The target is a bacterial DNA-entry nuclease, or possibly one domain of it: MTHDIVATISKSDFPETAQHIQDAIKNGHPDIVTISRLKATERRAESLKGIATKKGFDRDEWPMAIFKEGGKGASVRYISPSDNRGAGAAIMHALKGKLKDTRVLFRIID

The starting binder is a nanobody: QVQLVESGGGLVQAGGSLRLSCAASGSTFGIVPMGWYRQAPGKQRELVAAITYRGITKYADSVKGRFTLSRDNAKNTVYLQMNSLKPEDTAVYYCNVRSDENYWGQGTQVTVSS

Predicted starting complex, target first:
């Protein structure tokens, strides 16, 4: 097995985040990611380097900066703040208490 | 792995109420849809109600207006409030979590006497 846990995201709850993850995976980004919280701020700076803020939008990243596979070269998409921040909070809740180096398979469902 | 603990079934008179609970535990449970299905003897298992992490609900037509599904994300628990119960609501009620696959509880019997 190449992953330890599964995180499942519903398109009904988070349509923009879910679509971005699916598109990123289709374009070669990983669907299995590894928890690595310590360097998240550094990875976020790398992933968003050269990508301007846009009024009314957040810059969503896949893989997320809390994963080892995030950072430079991550897929970035402008999505609504409600979707991005709601999905981020839900993912953080699902991963609460999971240790560094835990491998997470992300799945999108309808 | 997802584990489901159901409670709240029983025998009730027609017109009465019951409240079913299902607590889920597991690695990815906190953001997945949950719900209730039911199966009467000799019938197919049917959806009763489902709720997403954000609280978007869906109900079978036969229970709309009588049943209310709610969710406590801090406890990973869903509650099915069943009001105005009818004998045709008699069934085994199964908690469901929809993740990488469907997970089912063991079922709890609801019996509505006329």
């Amino acid at each position: 097995m190449t992953h330890d846990i599964v995180a499942t995201i519903s398109k009904s709850d988070f349509p923009e985040t879910a679509q971005h993850i699916q598109d990123a995976i289709k374009n070669g980004h990983p669907d299995i990611v590894t928890i690595s919280r310590l360097k998240a701020t550094e990875r976020r700076a790398e992933s968003l380097k050269g990508i301007a803020t846009k009024k009314g939008f957040d810059r969503d990243e896949w893989p997320m900066a809390i994963f080892k596979e995030g950072g430079k070269g991550a897929s970035v998409r402008y999505i609504s703040p409600s979707d991005n921040r709601g999905a981020g909070a839900a993912i953080m809740h699902a991963l609460k208490g999971k240790l560094k180096d835990t491998r997470v398979l992300f799945r999108i469902i309808d | 792995q997802v584990q489901l603990v159901e409670s709240g079934g029983g025998l009730v008179q027609a017109g009465g109420s019951l409240r079913l609970s299902c607590a889920a535990s597991g690695s990815t449970f906190g953001i997945v849809p949950m719900g209730w299905y039911r199966q009467a003897p000799g019938k197919q298992r049917e959806l009763v109600a489902a709720i997403t992490y954000r609280g978007i609900t869906k109900y079978a037509d036969s229970v709309k207006g009588r049943f209310t599904l709610s969710r406590d994300n801090a406890k990973n628990t869903v509650y099915l409030q069943m009001n105005s119960l009818k004998p045709e609501d008699t069934a085994v009620y199964y908690c469901n979590v929809r993740s990488d696959e469907n997970y089912w509880g063991q079922g709890t019997q609801v019996t509505v006497s006329s």

The site combines target strands (Ile5 to Ser10, Arg107, Ile109), a loop carrying Asp13 and Phe14, and a helical surface around Ala90 and His93. The binder's CDR1 and CDR3 meet the strands, CDR2 meets the loop, and both CDR1 and CDR2 reach the helix. Numbering is sequential along each chain and follows no antibody scheme.

All structures and binding effects here are computed, not measured. Each design is made from the running best, initially the starting nanobody, and compared with it. Swaps carry forward only when a design takes over that role.

## Design 1: I56F

The binder's Ile56, in CDR2, grazes target Ser12 and Asp13. Phenylalanine here is predicted to be damaging, and the model cannot place the variant with confidence. A rigid ring may fit poorly beside this polar loop, though such faint contacts explain little.

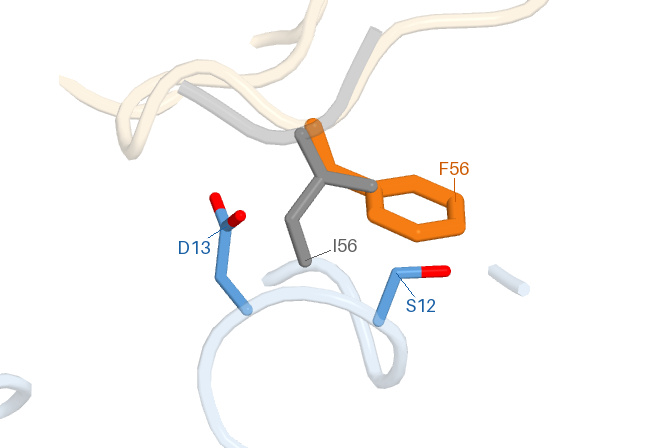
I56F near Ser12 and Asp13, with the old side chain gray, the new one orange and target residues blue. Throughout, dashed lines are the polar contacts of just the one model drawn; some don't hold up in repeat predictions, and the text doesn't count them.

## Design 2: D100L

Asp100 in CDR3 rests against target Val6. With leucine, predicted affinity falls and the binding mode becomes uncertain. Leucine would seem a natural partner for valine, so that contact does not account for the loss.

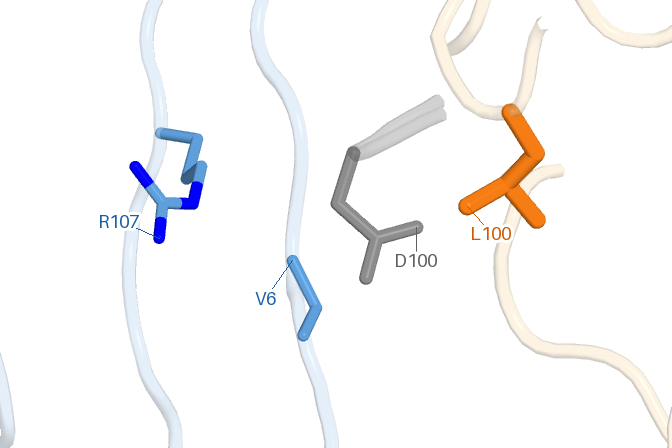
D100L laid onto the earlier pose, with target Val6 and Arg107.

## Design 3: R54L

Arg54 in CDR2 lies against target Asp13 and Phe14. Its backbone hydrogen-bonds to Asp13, and its side chain bonds to that residue's backbone. The swap is predicted to be damaging, leaving no reliable complex. Leucine cannot form the side-chain bond, which may be the cost.

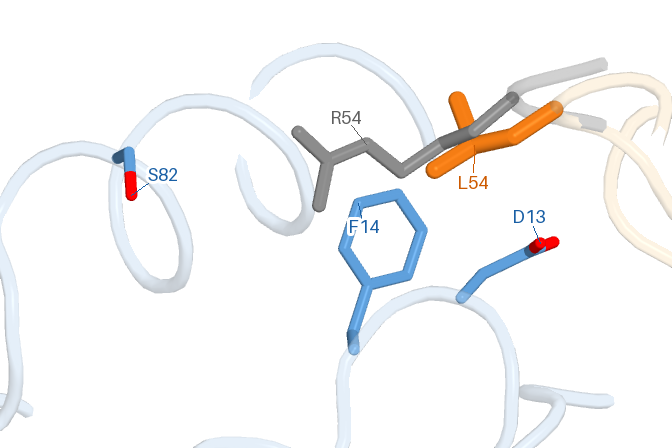
R54L with target Asp13, Phe14 and Ser82.

## Design 4: T52F

The hydroxyl of Thr52, in CDR2, hydrogen-bonds to target Asp13. Predicted affinity falls with phenylalanine, and no clear docking emerges. The ring lacks a hydroxyl and probably crowds the target loop.

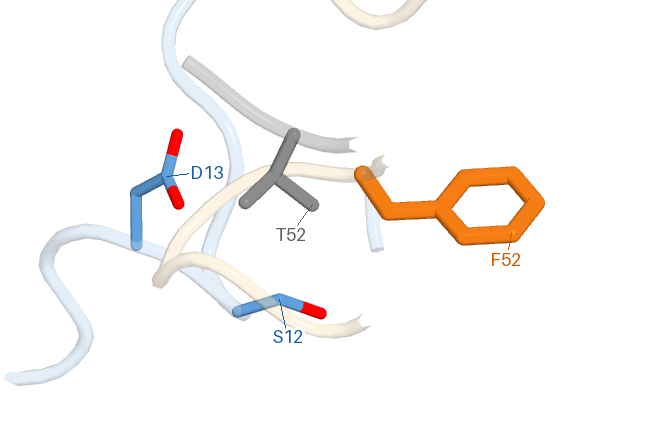
T52F superimposed on the earlier pose, near target Ser12 and Asp13.

## Design 5: I31Y/V32I/P33A/D100N

In CDR1, Ile31 touches target Thr8, Ala90 and Ala94, Val32 touches Thr8, and Pro33 meets Ser10 and Ile109. CDR3's Asp100 contacts Val6. Together the swaps are predicted to be damaging, and the binder's placement is unresolved. Tyrosine may be too large between strand and helix, but no single swap can be blamed.

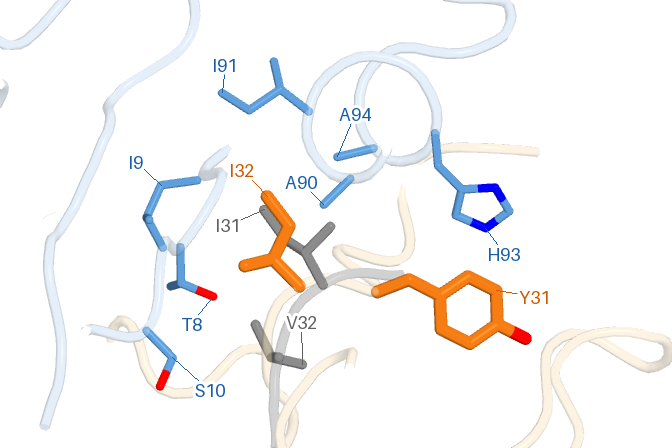
I31Y and V32I among target Thr8, Ser10, Ala90 and Ala94.

## Design 6: T52K

Lysine replaces Thr52, the hydrogen-bond partner of target Asp13. Predicted affinity drops, with no dependable pose. Lysine could in principle pair with aspartate, so this result and T52F together suggest that the position needs a short side chain.

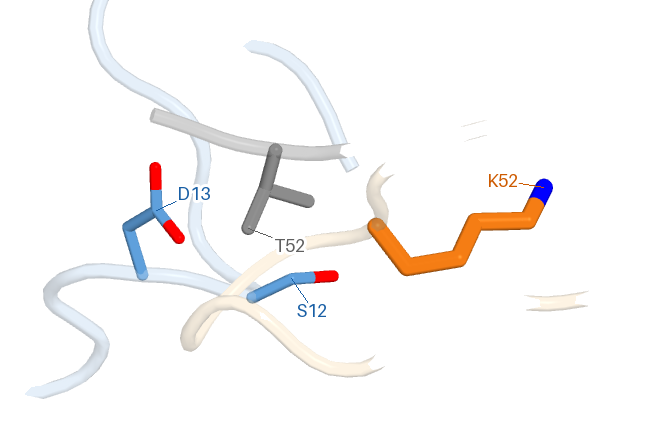
T52K overlaid on the earlier pose, beside target Ser12 and Asp13.

## Design 7: S27L/I31V/T52S/Y53V

The binder's Ser27 touches target Ile5, Ile31 spans Thr8 and the helix, and Thr52 bonds to Asp13. Tyr53 covers Phe14 and Ala90 while its backbone bonds to Asp13. This set is predicted to be damaging and yields no trustworthy structure. Three swaps shrink side chains, so lost packing is a plausible cause.

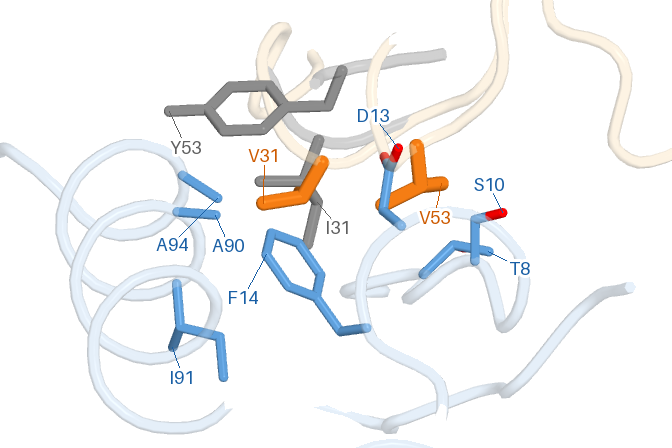
I31V and Y53V laid onto the earlier pose, with target Thr8, Asp13, Phe14 and Ala90.

## Design 8: Y53T

Here the only change is to Tyr53, which lies on target Phe14 and Ala90. Predicted affinity falls, and the model settles on no firm arrangement. Threonine is probably too short to bridge loop and helix as the ring does.

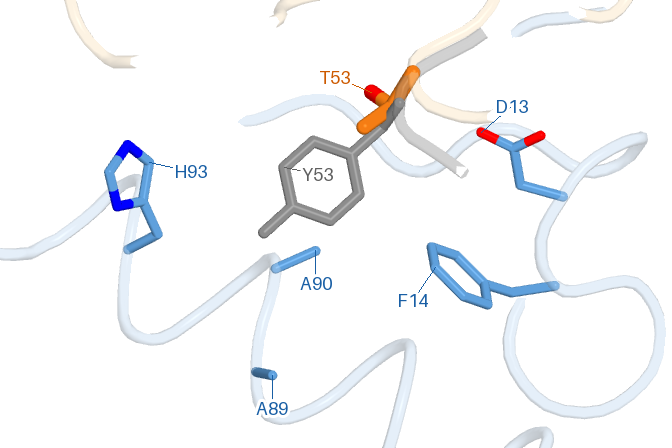
Y53T with target Asp13, Phe14, Ala90 and His93.

## Design 9: T28I/T52Y/R54Y/R98K

The binder's Thr28 contacts target Val6, Thr52 and Arg54 bond to Asp13, and Arg98 leans on Ile109. The combination is predicted to be damaging, and its geometry stays in doubt. Tyrosine at 52 may crowd the loop, as suspected for phenylalanine, but the four effects cannot be separated.

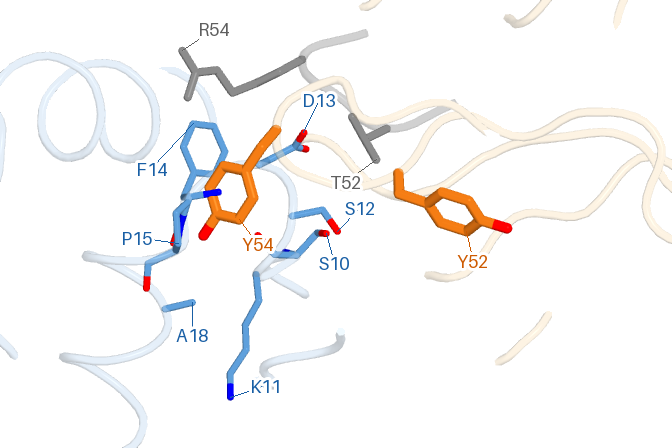
R54Y and T52Y superimposed on the earlier pose, along target Ser12, Asp13 and Phe14.

## Design 10: Y53W

Tryptophan replaces the Tyr53 ring that covers target Phe14 and Ala90. It is predicted to be tolerated, with affinity about level, so the running best keeps tyrosine. Trp53 preserves both contacts and the backbone bond to Asp13, and also reaches His93. An aromatic face seems to suit this patch, although extra area brings no evident gain.

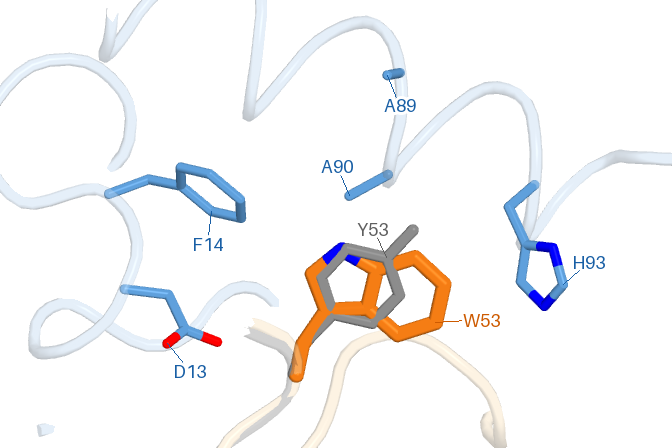
Y53W beside target Asp13, Phe14, Ala90 and His93.

## Design 11: Y53R

Arginine now takes the place of Tyr53 against target Phe14 and Ala90. Predicted affinity declines, and no convincing complex forms in the model. Arginine has reach but is flexible and charged. Alongside the threonine and tryptophan results, this suggests that the nonpolar patch prefers a ring.

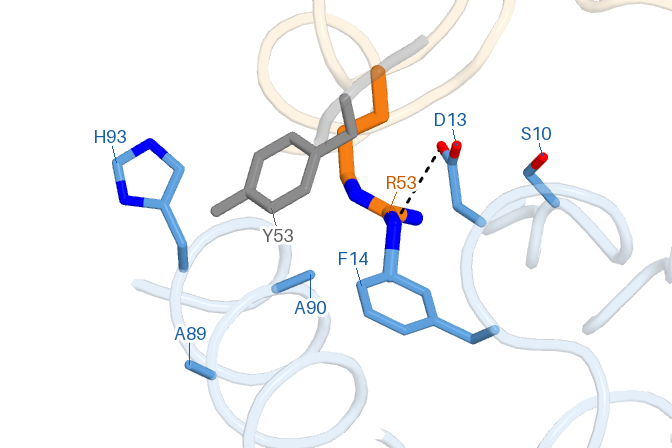
Y53R near target Asp13, Phe14, Ala90 and His93.

## Design 12: P33M/R54H/I56N/S99M

The binder's Pro33 meets target Ser10 and Ile109, Arg54 bonds to Asp13, Ile56 skims Ser12 and Asp13, and Ser99 hydrogen-bonds to Thr8. These swaps are predicted to be damaging, leaving the orientation uncertain. Altering two hydrogen-bonding side chains may contribute, though neither change is tested alone.

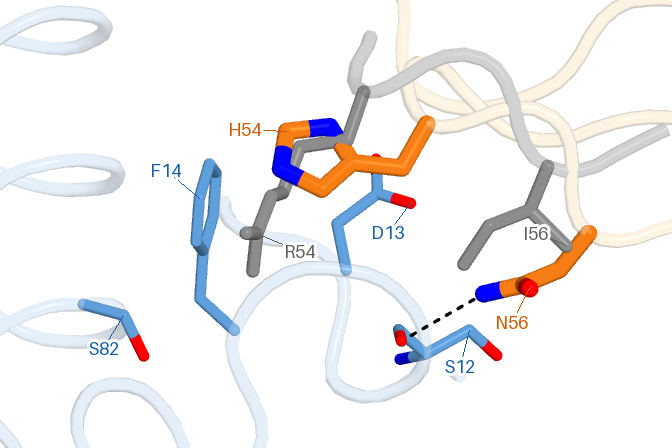
R54H and I56N with target Ser12, Asp13, Phe14 and Ser82.

## Design 13: R54Y

Tyrosine alone replaces Arg54, which lies along target Asp13 and Phe14. Predicted affinity falls, without a credible pose. Like leucine, tyrosine offers nonpolar surface, but neither seems to reproduce arginine's flexible reach and hydrogen-bonding tip.

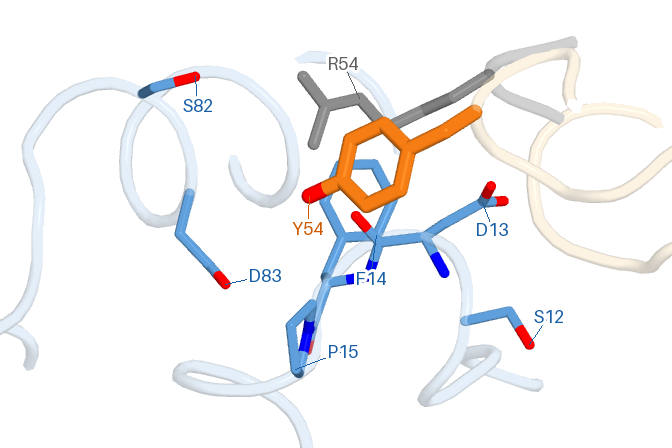
R54Y overlaid on the earlier pose, with target Asp13, Phe14, Ser82 and Asp83.

## Design 14: R98K

The binder's Arg98, in CDR3, presses against target Ile109. Lysine is predicted to be advantageous, and this design becomes the running best.

The new lysine only brushes Ile109, and the larger changes are in CDR1. Phe29 now contacts target Ile5 and Val6 and makes a backbone-to-backbone hydrogen bond with Val6. Meanwhile Ser27 leaves Ile5, and Ile31 leaves Thr8 and Ala94. The slimmer side chain may let CDR1 settle differently along the strand. The same swap was part of design 9, showing that a set can hide a useful member.

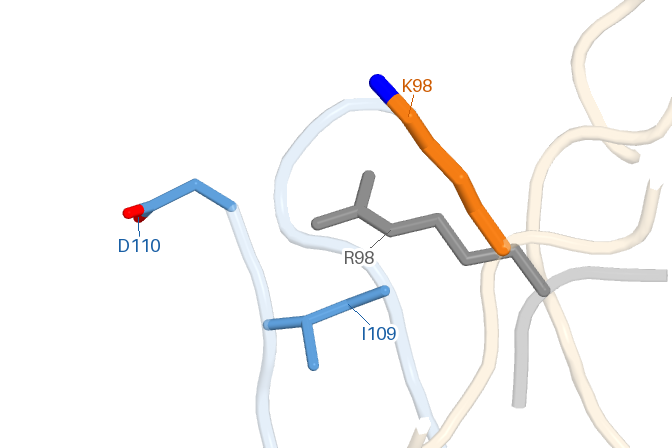
R98K next to target Ile109 and Asp110.

## Design 15: G30F

Gly30 in CDR1 makes only slight contact with target Thr8. With phenylalanine, predicted affinity rises, and G30F joins R98K in the running best.

Phe30 itself still hardly meets Thr8, but the binder's Val32 gains contacts with target Ile9, Ser10 and Ile109. Two hydrogen bonds are lost, from Thr52 to Asp13 and from Arg54 to the Asp13 backbone, so neither appears indispensable. Replacing flexible glycine may favor a loop shape that lies closer to the strand.

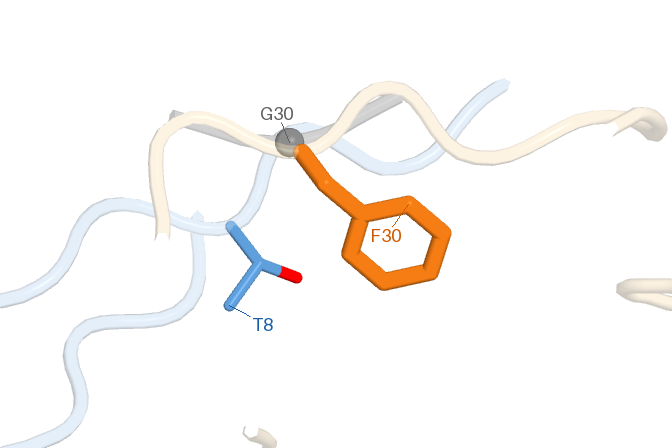
G30F beside target Thr8.

## Design 16: V32G/I56R/S99T/E101G

The binder's Val32 now touches target Thr8, Ile9, Ser10 and Ile109, while Ser99 grazes Ile109. Ile56 and Glu101 have no lasting target contact. The set is predicted to be advantageous, and all four swaps enter the running best.

Thr99 hydrogen-bonds to target Thr8, and Thr52 regains its bond to Asp13. Gly32 lightly touches Ser10 and Asp13, Arg56 skims Ser12, and Gly101 stays clear. Removing the valine side chain may let the CDR1 backbone approach the strand, but the credit belongs to the group.

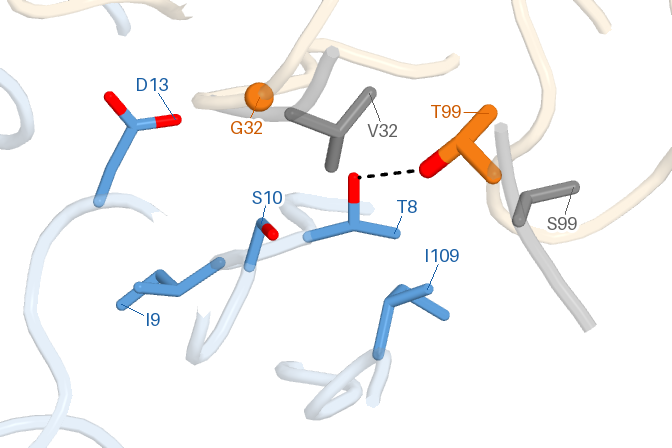
V32G and S99T with target Thr8, Ile9, Ser10, Asp13 and Ile109.

## Design 17: T28P/F30M/Y53D/T99S

The binder's Thr28 rests on target Val6, Phe30 brushes Thr8, Tyr53 contacts Asp13, Phe14 and Ala90, and Thr99 bonds to Thr8. Predicted affinity falls sharply, and the complex cannot be modelled with confidence. Aspartate at 53 removes the ring and puts negative charge near Asp13, while proline could distort CDR1. Either might contribute.

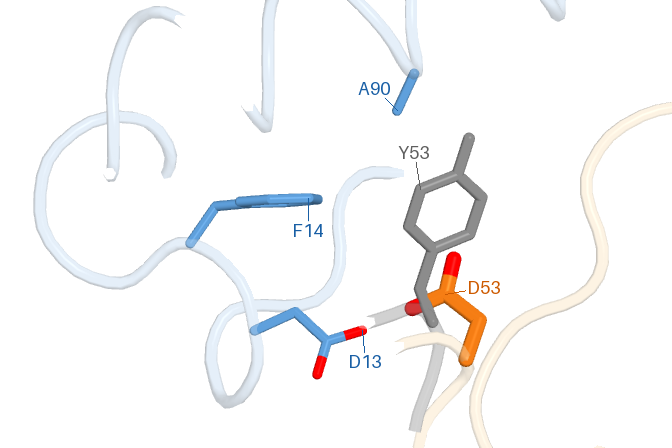
Y53D with target Asp13, Phe14 and Ala90.

## Design 18: F30S/G32V/M34I/T99Y

In the binder, Phe30 grazes target Thr8, Gly32 skims Ser10 and Asp13, Met34 has no stable contact, and Thr99 bonds to Thr8. The swaps are predicted to be severely damaging, with no reliable placement. They undo two adopted CDR1 changes and replace a small hydrogen-bonding residue with a bulky one, which together may disrupt the fit along the strand.

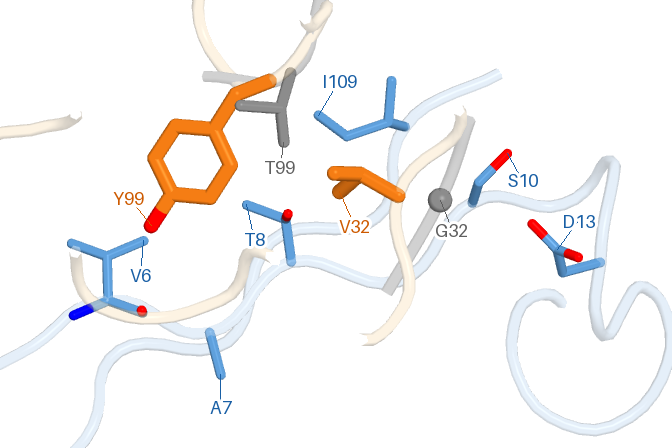
T99Y and G32V laid onto the earlier pose, with target Thr8, Ser10, Asp13 and Ile109.

## The resulting nanobody

The best overall is design 16, carrying G30F/V32G/I56R/R98K/S99T/E101G: QVQLVESGGGLVQAGGSLRLSCAASGSTFFIGPMGWYRQAPGKQRELVAAITYRGRTKYADSVKGRFTLSRDNAKNTVYLQMNSLKPEDTAVYYCNVKTDGNYWGQGTQVTVSS

Its predicted affinity is far above that of the start, and its interface is modelled with confidence.

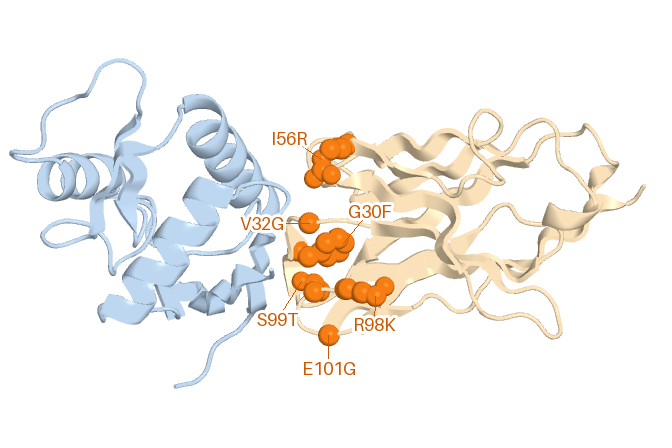
The whole final complex, with the target pale blue, the binder pale orange and side chains that differ from the start as orange spheres.

## What this target wants

The predictions favor a CDR1 that runs along the target's strand, much as strands pair in a sheet. Backbone hydrogen bonds join binder Ser27 to target Val6, Phe29 to Val6 and Thr8, and Ile31 to Thr8 and Ser10. Nonpolar side chains add packing: Phe29 against target Ile5 and Lys98, and Ile31 against Ile9, Phe14, Ala90 and Ile91. The binder's Phe30 and Lys98 each raise predicted affinity with little direct contact, probably by shaping the fit. Gly32 has support only as part of a group.

In CDR2, the predictions favor a small hydroxyl side chain at 52 for target Asp13, an aromatic ring at 53 over Phe14 and Ala90, and arginine at 54. That arginine lies on Asp13 and Phe14 and, in the final model, also hydrogen-bonds to Ser82. Elsewhere, binder Thr99 bonds to target Thr8, and the backbone of framework Asn73 bonds to His93.

The predictions argue against long or bulky residues at binder position 52, nonaromatic residues at 53, and leucine or tyrosine at 54. Phenylalanine at 56 and leucine at 100 are also disfavored, so adding hydrophobic bulk near this target is no dependable route to higher predicted affinity.